User: I have two sequences and a list of mutations to a nanobody, and I want to understand what each one does.
Target, an anti-sigma factor antagonist from Bacillaceae: MIKTIQEQDGWVKVQLEGDIYFEEASIIREQLIKYAESGCVYFDFDFSNVTSLDSSGLGVLTAIYKRAAEHNGQVKISNPQGPVKEIFEFTKLDGLFRVEEN
Starting nanobody: QVQLQESGGGLVQPGGSLRLSCSASGSGFIILEAGWYRQALGKQRELVANISILGITKYIDSVKGRFTISRDNAKNMVYLQMNSLKPEDTAVYFCNALALLYGPDIDFGNYWGQGTQVTVSS

Predicted complex (target, then binder):
Amino acid sequence: MIKTIQEQDGWVKVQLEGDIYFEEASIIREQLIKYAESGCVYFDFDFSNVTSLDSSGLGVLTAIYKRAAEHNGQVKISNPQGPVKEIFEFTKLDGLFRVEEN
Amino acid sequence: QVQLQESGGGLVQPGGSLRLSCSASGSGFIILEAGWYRQALGKQRELVANISILGITKYIDSVKGRFTISRDNAKNMVYLQMNSLKPEDTAVYFCNALALLYGPDIDFGNYWGQGTQVTVSS
Repeated sequence: MIKTIQEQDGWVKVQLEGDIYFEEASIIREQLIKYAESGCVYFDFDFSNVTSLDSSGLGVLTAIYKRAAEHNGQVKISNPQGPVKEIFEFTKLDGLFRVEEN
Repeated sequence: QVQLQESGGGLVQPGGSLRLSCSASGSGFIILEAGWYRQALGKQRELVANISILGITKYIDSVKGRFTISRDNAKNMVYLQMNSLKPEDTAVYFCNALALLYGPDIDFGNYWGQGTQVTVSS
């Protein structure tokens, strides 16, 4: 679920937590489309507290990525943990998103 | 595009076993989730089993303990081991897969096979 959303230094910074399944993905899409429609093309998702991610969660991240990339923007994924990190590696989406660990 | 092809259906006596296979072919894809559905004559298609990218499985109650879904990601194969088959398992079995497609753009596709007949009769 979304913990916080804020614009900082030209980036939409999104803190996520818990499981990101169909309902969570729908909320994320609804909230972030507003930022995208306002012209935001840089998104930083903090995955530090995300416990699980399914195809719905991947779908929303990919949709935001495609929008940002069309407008020369970027999607960054910070600190994916455990099974979520494995999903990014297996799908090779870590080659598309900028995945960072601190 | 991804193409799904089922195999392994046939005629079997009650108590018997069959192993269904689903081969996914194409280029530039990863199967995210896959499943087996079945449709008996005169009935609606129903989910039988599903498997996630990390191998987490789900089954409908009527097949738990008898059927096992599995996948081989390197070969793009999905399997359904069906044991202790009953006449009520008679149906056309369909493979379903949600795939991530790598092309000029990233996309998602939901694909179905043509189906394979399973008949359980004495």
Where does the nanobody sit?

Advisor: Mostly on target helices. The site includes S55, L58, G59, T62, Y65 and K66, then P83, E86, I87, F90 and T91, with L93 and L96 beyond; D54 and K92 are in loops. It is largely greasy, with a few polar and charged spots. Both chains are numbered sequentially from their first residue.

In the starting model, the nanobody's I30 (CDR1), I53 (CDR2) and N73 (framework) lie against the target's F90. I53 also meets I87, as does L54, which touches P83 too. E33 hydrogen-bonds to S55 but has D54, another negative charge, nearby. From CDR3, L100 covers T91 and L93, Y102 hydrogen-bonds to the backbone of T91, I106 sits on T62 and L96, and F108 covers L58, G59 and T62. The backbone of I106 also hydrogen-bonds to K66.

All of these structures, and every effect on binding discussed here, are computed estimates that no experiment has tested.

User: Start with CDR3. What happens with I106E plus F108W?

Advisor: This mutant underperforms the baseline in silico by a wide margin. I106 had rested on the target's T62 and L96, and F108 on L58, G59 and T62. With E106 and W108, the model no longer settles on a reliable placement, so there are no new contacts to read. One likely factor is E106, which puts a charge where a greasy side chain met L96, though the pair can't be separated. The baseline stays as it was.

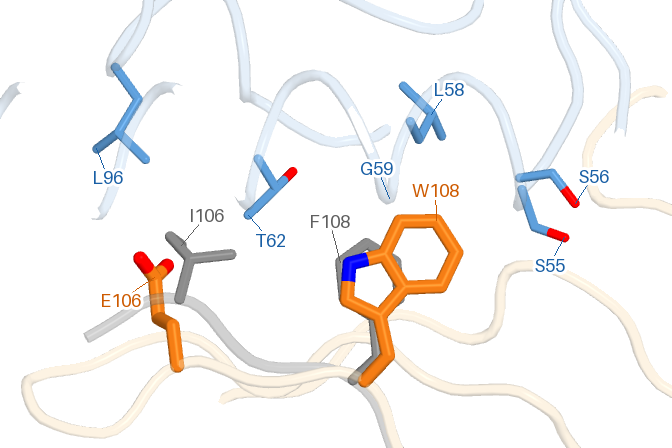
I106E and F108W laid onto the earlier design's pose, with old side chains in gray, new ones in orange and target residues including L58, G59, T62 and L96 in blue. Dashes in these pictures mark polar contacts in a single prediction; the description keeps to bonds found in a majority of the models.

User: Now I30V in CDR1 with F108M in CDR3?

Advisor: The pair is predicted to boost binding, and both mutations carry forward. V30 still touches the target's F90 and now reaches T91. M108 keeps only G59, where F108 had also covered L58 and T62. A smaller footprint at 108 doesn't explain a gain, and nothing here shows which mutation deserves the credit.

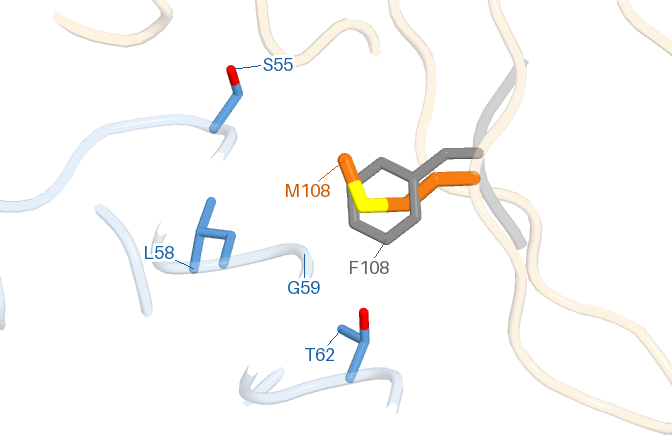
F108M beside the target's S55, L58, G59 and T62.

User: On that new baseline, what about I106L and N110Q?

Advisor: The predictions show essentially no change, so the baseline is kept. In this baseline I106 touches the target's Y65 and L96; L106 touches those two plus T62 and L93. Residue 110 has no lasting contact as either N or Q. Nearby, the nanobody's D107 picks up a salt bridge with K66. The contacts look richer, yet they don't translate into a better prediction.

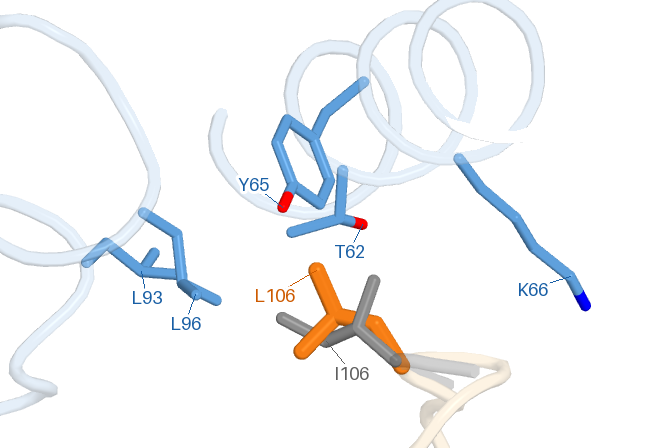
I106L beside the target's T62, Y65, K66, L93 and L96.

User: Next is a triple: L54M in CDR2, with L100I and D105N in CDR3.

Advisor: It is expected to reduce affinity, and the baseline stands. M54 keeps L54's contacts with the target's P83 and I87, and I100 keeps L100's contact with L93. The clearer difference is at 105: D105 sat against K66, with the like-charged E70 close by, while N105 holds nothing steadily. E33 also loses S55, although I53 gains D54 and Y102 gains L96. Perhaps the loss of a negative charge near K66 matters, but three mutations changed together.

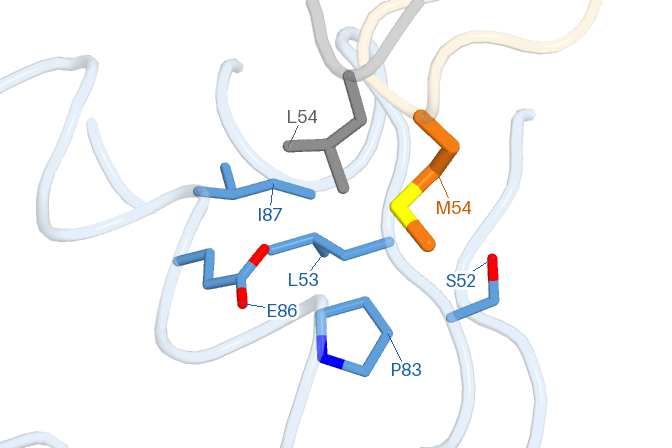
L54M beside the target's S52, L53, P83, E86 and I87.

User: Suppose tryptophan goes in twice, as I53W and D105W?

Advisor: This mutant underperforms the baseline in silico, so neither mutation is kept. W53 holds on to the target's I87 and F90 and adds D54 and S55. W105 touches K66 and E70, I106 gains L93, and D107 forms a salt bridge with K66. Against that, the neighboring L54 lets go of both P83 and I87. The bulk of W53 may be crowding L54 out, though W105 could contribute as well.

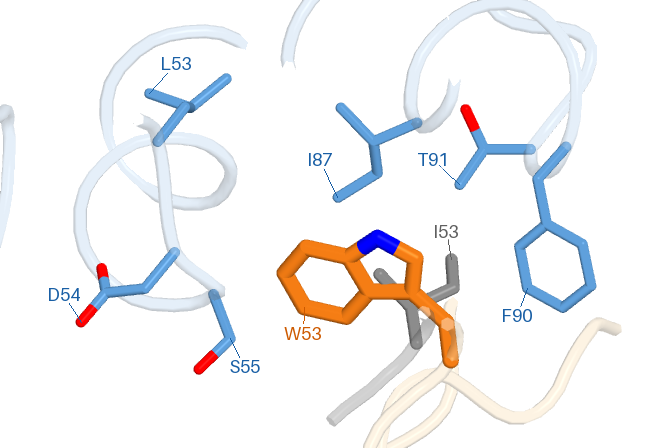
I53W beside the target's L53, D54, S55, I87, F90 and T91.

User: Back to 108, then: M108Q, together with N110Q?

Advisor: The double mutant is predicted to boost binding and becomes the new baseline. M108 had touched only the target's G59; the side chain of Q108 instead hydrogen-bonds to the backbone of S55. Residue 110 again has no steady contact before or after. A plausible reason is that glutamine's polar side chain can make a hydrogen bond that methionine's cannot, but N110Q was not tested apart from it here.

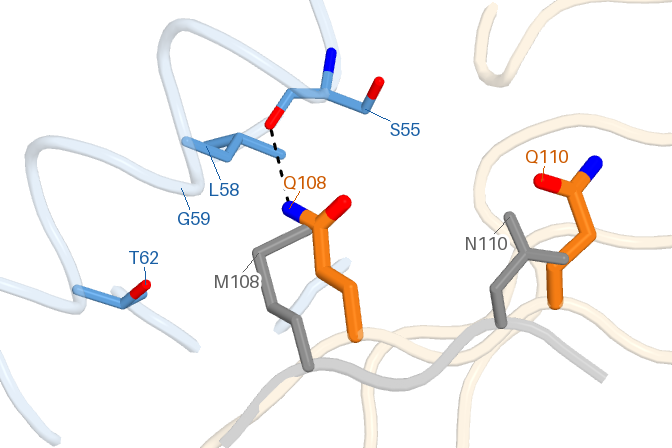
M108Q and N110Q near the target's S55, L58, G59 and T62.

User: What do I53L and I106L do to that baseline?

Advisor: Very little: the prediction is level with the baseline, which stays. L53 keeps the target's I87 and F90. I106 had touched T62, K66 and L96, with a backbone hydrogen bond to K66; L106 gives up K66 and takes Y65. Meanwhile D105 gains a salt bridge with K66, and L100 loses T91. These gains and losses may roughly cancel.

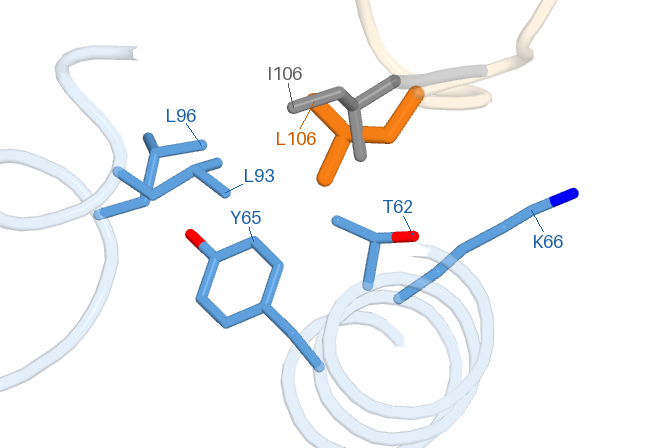
I106L beside the target's T62, Y65, K66, L93 and L96.

User: And Y102R with I106T?

Advisor: That mutant is expected to reduce affinity substantially, and the baseline holds. Y102 had lain against the target's T91, its side chain hydrogen-bonded to the T91 backbone. R102 sits against K92 instead. T106 retains I106's contacts, including the backbone hydrogen bond to K66, and adds Y65, while L100 loses T91. Two positive charges side by side, R102 and K92, are a likely part of the problem.

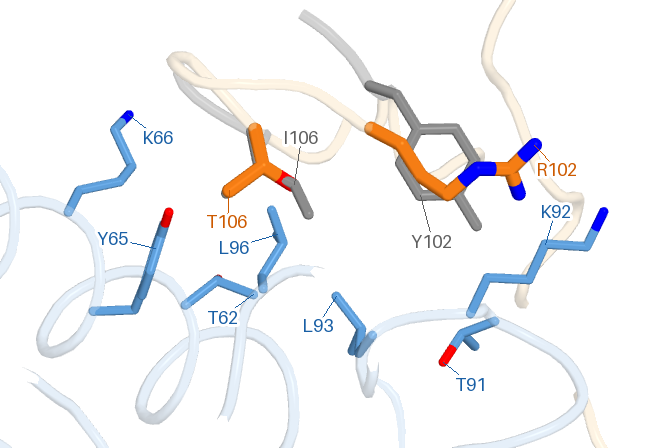
I106T and Y102R near the target's T62, Y65, K66, T91, K92, L93 and L96.

User: Now V30I, L100D and Y102F, where V30I restores the starting residue.

Advisor: The triple is predicted to diminish binding severely, and none of it is kept. In the baseline, V30 touches the target's F90 and T91, L100 covers T91 and L93, and Y102 hydrogen-bonds to the T91 backbone. The mutant gives no dependable pose, so its own contacts can't be described. D100 may be a heavy burden, since it places a charge against greasy L93, but the three effects are not separated.

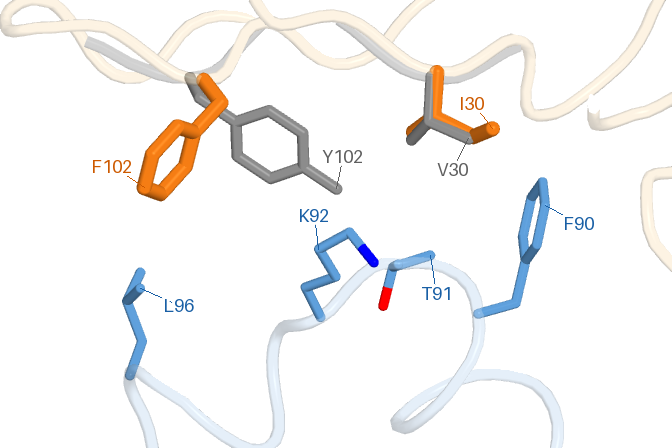
Y102F and V30I laid onto the earlier design's pose, near the target's F90, T91, K92 and L96.

User: How about L32V, L54I and Y102D?

Advisor: It underperforms the baseline in silico by a large margin, leaving the baseline unchanged. L32 had made only light contact with the target's S55, L58 and T91, whereas L54 was set against P83 and I87, and Y102 against T91 with its hydrogen bond. No trustworthy placement emerges for the mutant. D102 lacks the aromatic ring that lay on T91, which may hurt, but L32V and L54I can't be cleared.

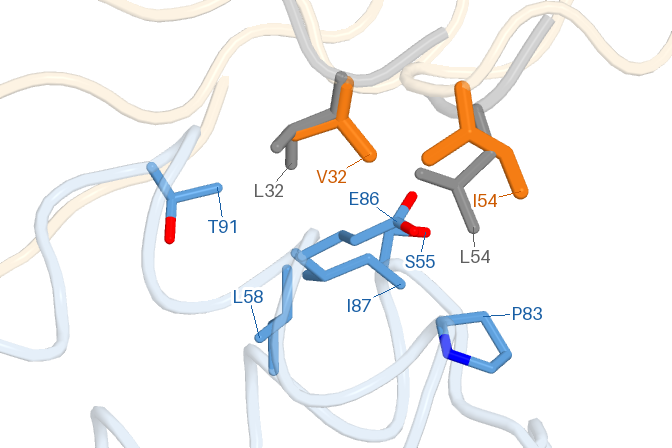
L54I and L32V laid onto the earlier design's pose, near the target's S55, L58, P83, E86, I87 and T91.

User: Try L100E with I106V.

Advisor: Affinity is expected to be strongly reduced, so the baseline remains. L100 had covered the target's T91 and L93; I106 had held T62, K66 and L96, plus the backbone hydrogen bond to K66. Once again the model finds no reliable pose. E100 would bring a charge to a greasy contact, a reasonable suspect, while the part played by V106 is unknown.

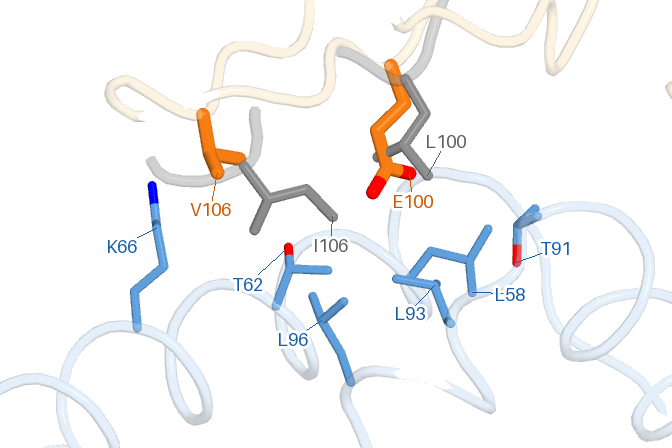
I106V and L100E laid onto the earlier design's pose, near the target's L58, T62, K66, T91, L93 and L96.

User: What about V30T and Y102P?

Advisor: The pair is predicted to diminish binding, and it isn't adopted. T30 touches the target's F90 and T91 just as V30 did. P102, by contrast, only grazes T91 and L96, and the hydrogen bond to the T91 backbone is gone; I106 gains Y65. Proline's side chain cannot form that hydrogen bond, which probably contributes.

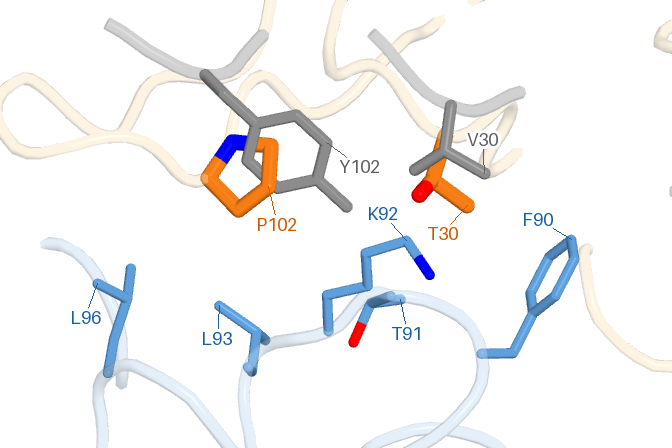
V30T and Y102P near the target's F90, T91, K92, L93 and L96.

User: Then a big aromatic at 30: V30W, with I106L?

Advisor: This one falls far below the baseline in silico, and the baseline stays. On paper W30 looks good: it keeps the target's F90 and T91, and its side chain adds a hydrogen bond to the F90 backbone. L106 trades K66, including the backbone hydrogen bond, for Y65 while keeping T62 and L96. The contacts don't account for so large a drop. Since I106L was neutral in two earlier pairs, V30W is the stronger suspect, but that is not proof.

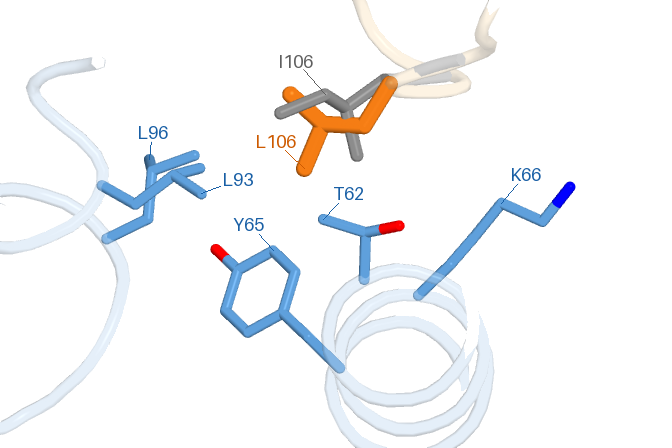
I106L beside the target's T62, Y65, K66, L93 and L96.

User: And L32I, L100A and Y102F together?

Advisor: Binding is predicted to be greatly diminished, and nothing carries forward. I32 keeps faint contact with the target's S55 and T91 but not L58. A100 touches nothing steadily, where L100 had covered T91 and L93. F102 reaches T62, T91 and L93 but has lost the hydrogen bond to the T91 backbone. Elsewhere, L54 swaps P83 for the target's L53, I53 gains D54, and I106 gains Y65 but loses its backbone bond to K66. Q108 loses its bond to S55. Alanine is probably too small to do L100's job.

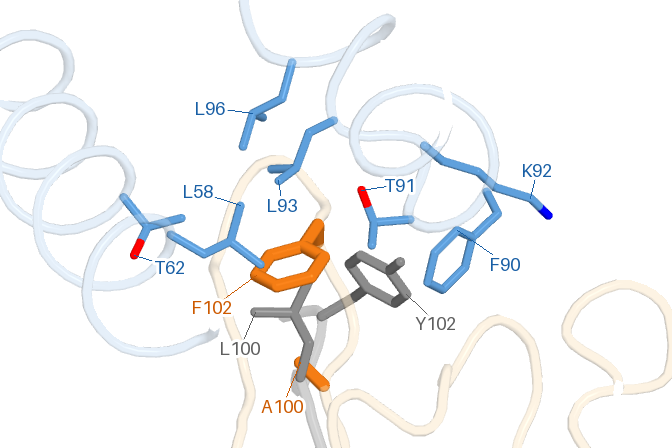
Y102F and L100A near the target's L58, T62, F90, T91, K92, L93 and L96.

User: Does the greasy patch accept I53Y, alongside I106V?

Advisor: Not in this combination: the mutant is expected to reduce affinity by a large amount, and the baseline is retained. I53 had rested on the target's I87 and F90, and I106 on T62, K66 and L96 with its backbone bond to K66. No credible pose replaces those contacts. Y53 is bulkier and more polar than isoleucine, which may not suit that patch, but V106 could be equally responsible.

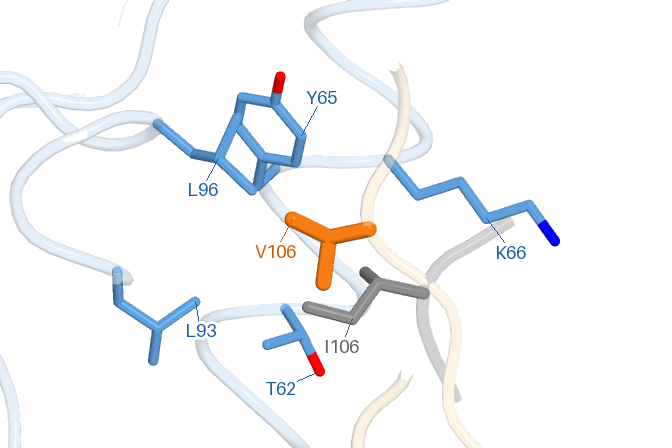
I106V beside the target's T62, Y65, K66, L93 and L96.

User: What about E33L, I53M and D105L?

Advisor: It underperforms in silico by a wide margin, so the baseline is unchanged. Before mutation, E33 lightly touched the target's D54 and S55, I53 rested on I87 and F90, and D105 brushed K66. The mutant's placement is too uncertain to show what replaced them. L105 can't offer K66 an opposite charge, which may matter, but the triple doesn't isolate it.

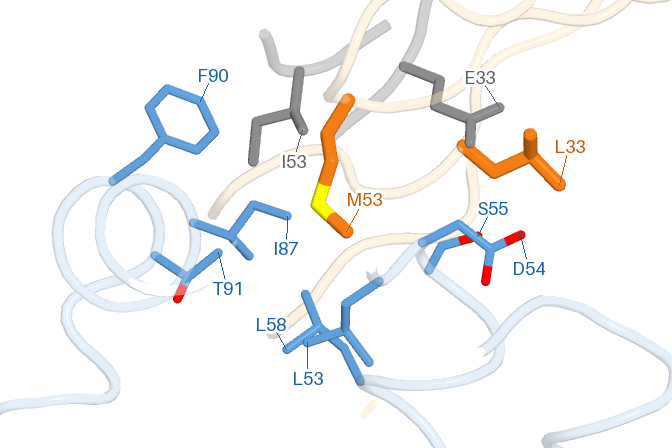
I53M and E33L near the target's L53, D54, S55, L58, I87, F90 and T91.

User: Next, I56S in CDR2 with I106L and G109E in CDR3.

Advisor: The triple outperforms the baseline in silico, and all three mutations are adopted. Residues 56 and 109 have no steady contact with the target before or after. L106 again exchanges K66 for Y65 while keeping T62 and L96, D105 gains a salt bridge with K66, and L100 loses T91. Much the same contact changes came with I53L and I106L, which was neutral, so the contacts don't explain this gain or say which mutation brings it.

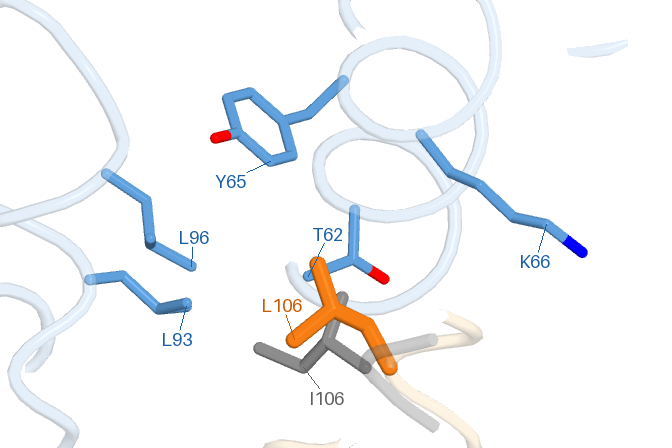
I106L beside the target's T62, Y65, K66, L93 and L96.

User: Which design does that leave on top?

Advisor: The one just formed. It carries I30V, I56S, I106L, F108Q, G109E and N110Q relative to the start, is predicted to bind far better, and has a confidently modeled interface.
Final design: QVQLQESGGGLVQPGGSLRLSCSASGSGFVILEAGWYRQALGKQRELVANISILGSTKYIDSVKGRFTISRDNAKNMVYLQMNSLKPEDTAVYFCNALALLYGPDLDQEQYWGQGTQVTVSS

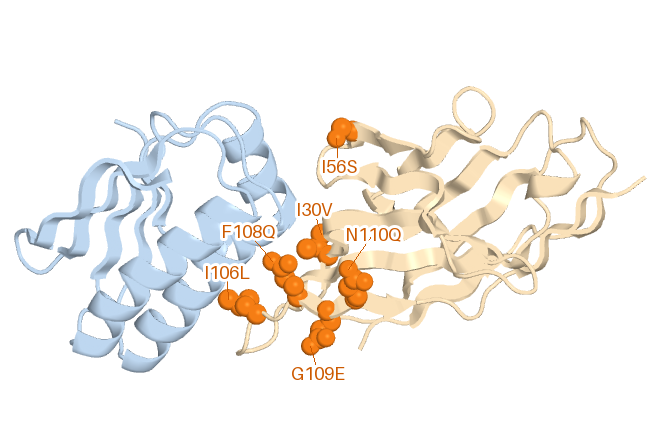
The whole final complex, with the target in pale blue, the nanobody in pale orange and the side chains that differ from the start as orange spheres.

User: So what does this target want from a binder?

Advisor: The predictions favor greasy side chains of moderate size over its greasy helices. At 53, isoleucine or leucine suits I87 and F90; the mutants with W, Y or M there all did worse, though always with other changes. L54 belongs against P83 and I87, and no replacement tried improved on it. At 30, valine serves well beside F90 and T91, and tryptophan is a doubtful choice.

In CDR3, keep leucine at 100, near L93: every mutant with I, A, D or E there lost ground, most heavily with the last three. Keep Y102, whose ring and hydrogen bond both engage T91; R, F, D and P all appeared in weaker mutants. Position 106 wants leucine or isoleucine over T62 and L96, while E, T and V appeared only in mutants that did far worse.

Polar groups pay where they have a partner. Q108 can reach the S55 backbone, E33 hydrogen-bonds to S55, and D105 offers K66 an opposite charge. Avoid charges against L93 or L96, and positive charge beside K92. Most of these mutations were tested in groups, so treat the lessons as strong hints from modeling, best checked one mutation at a time.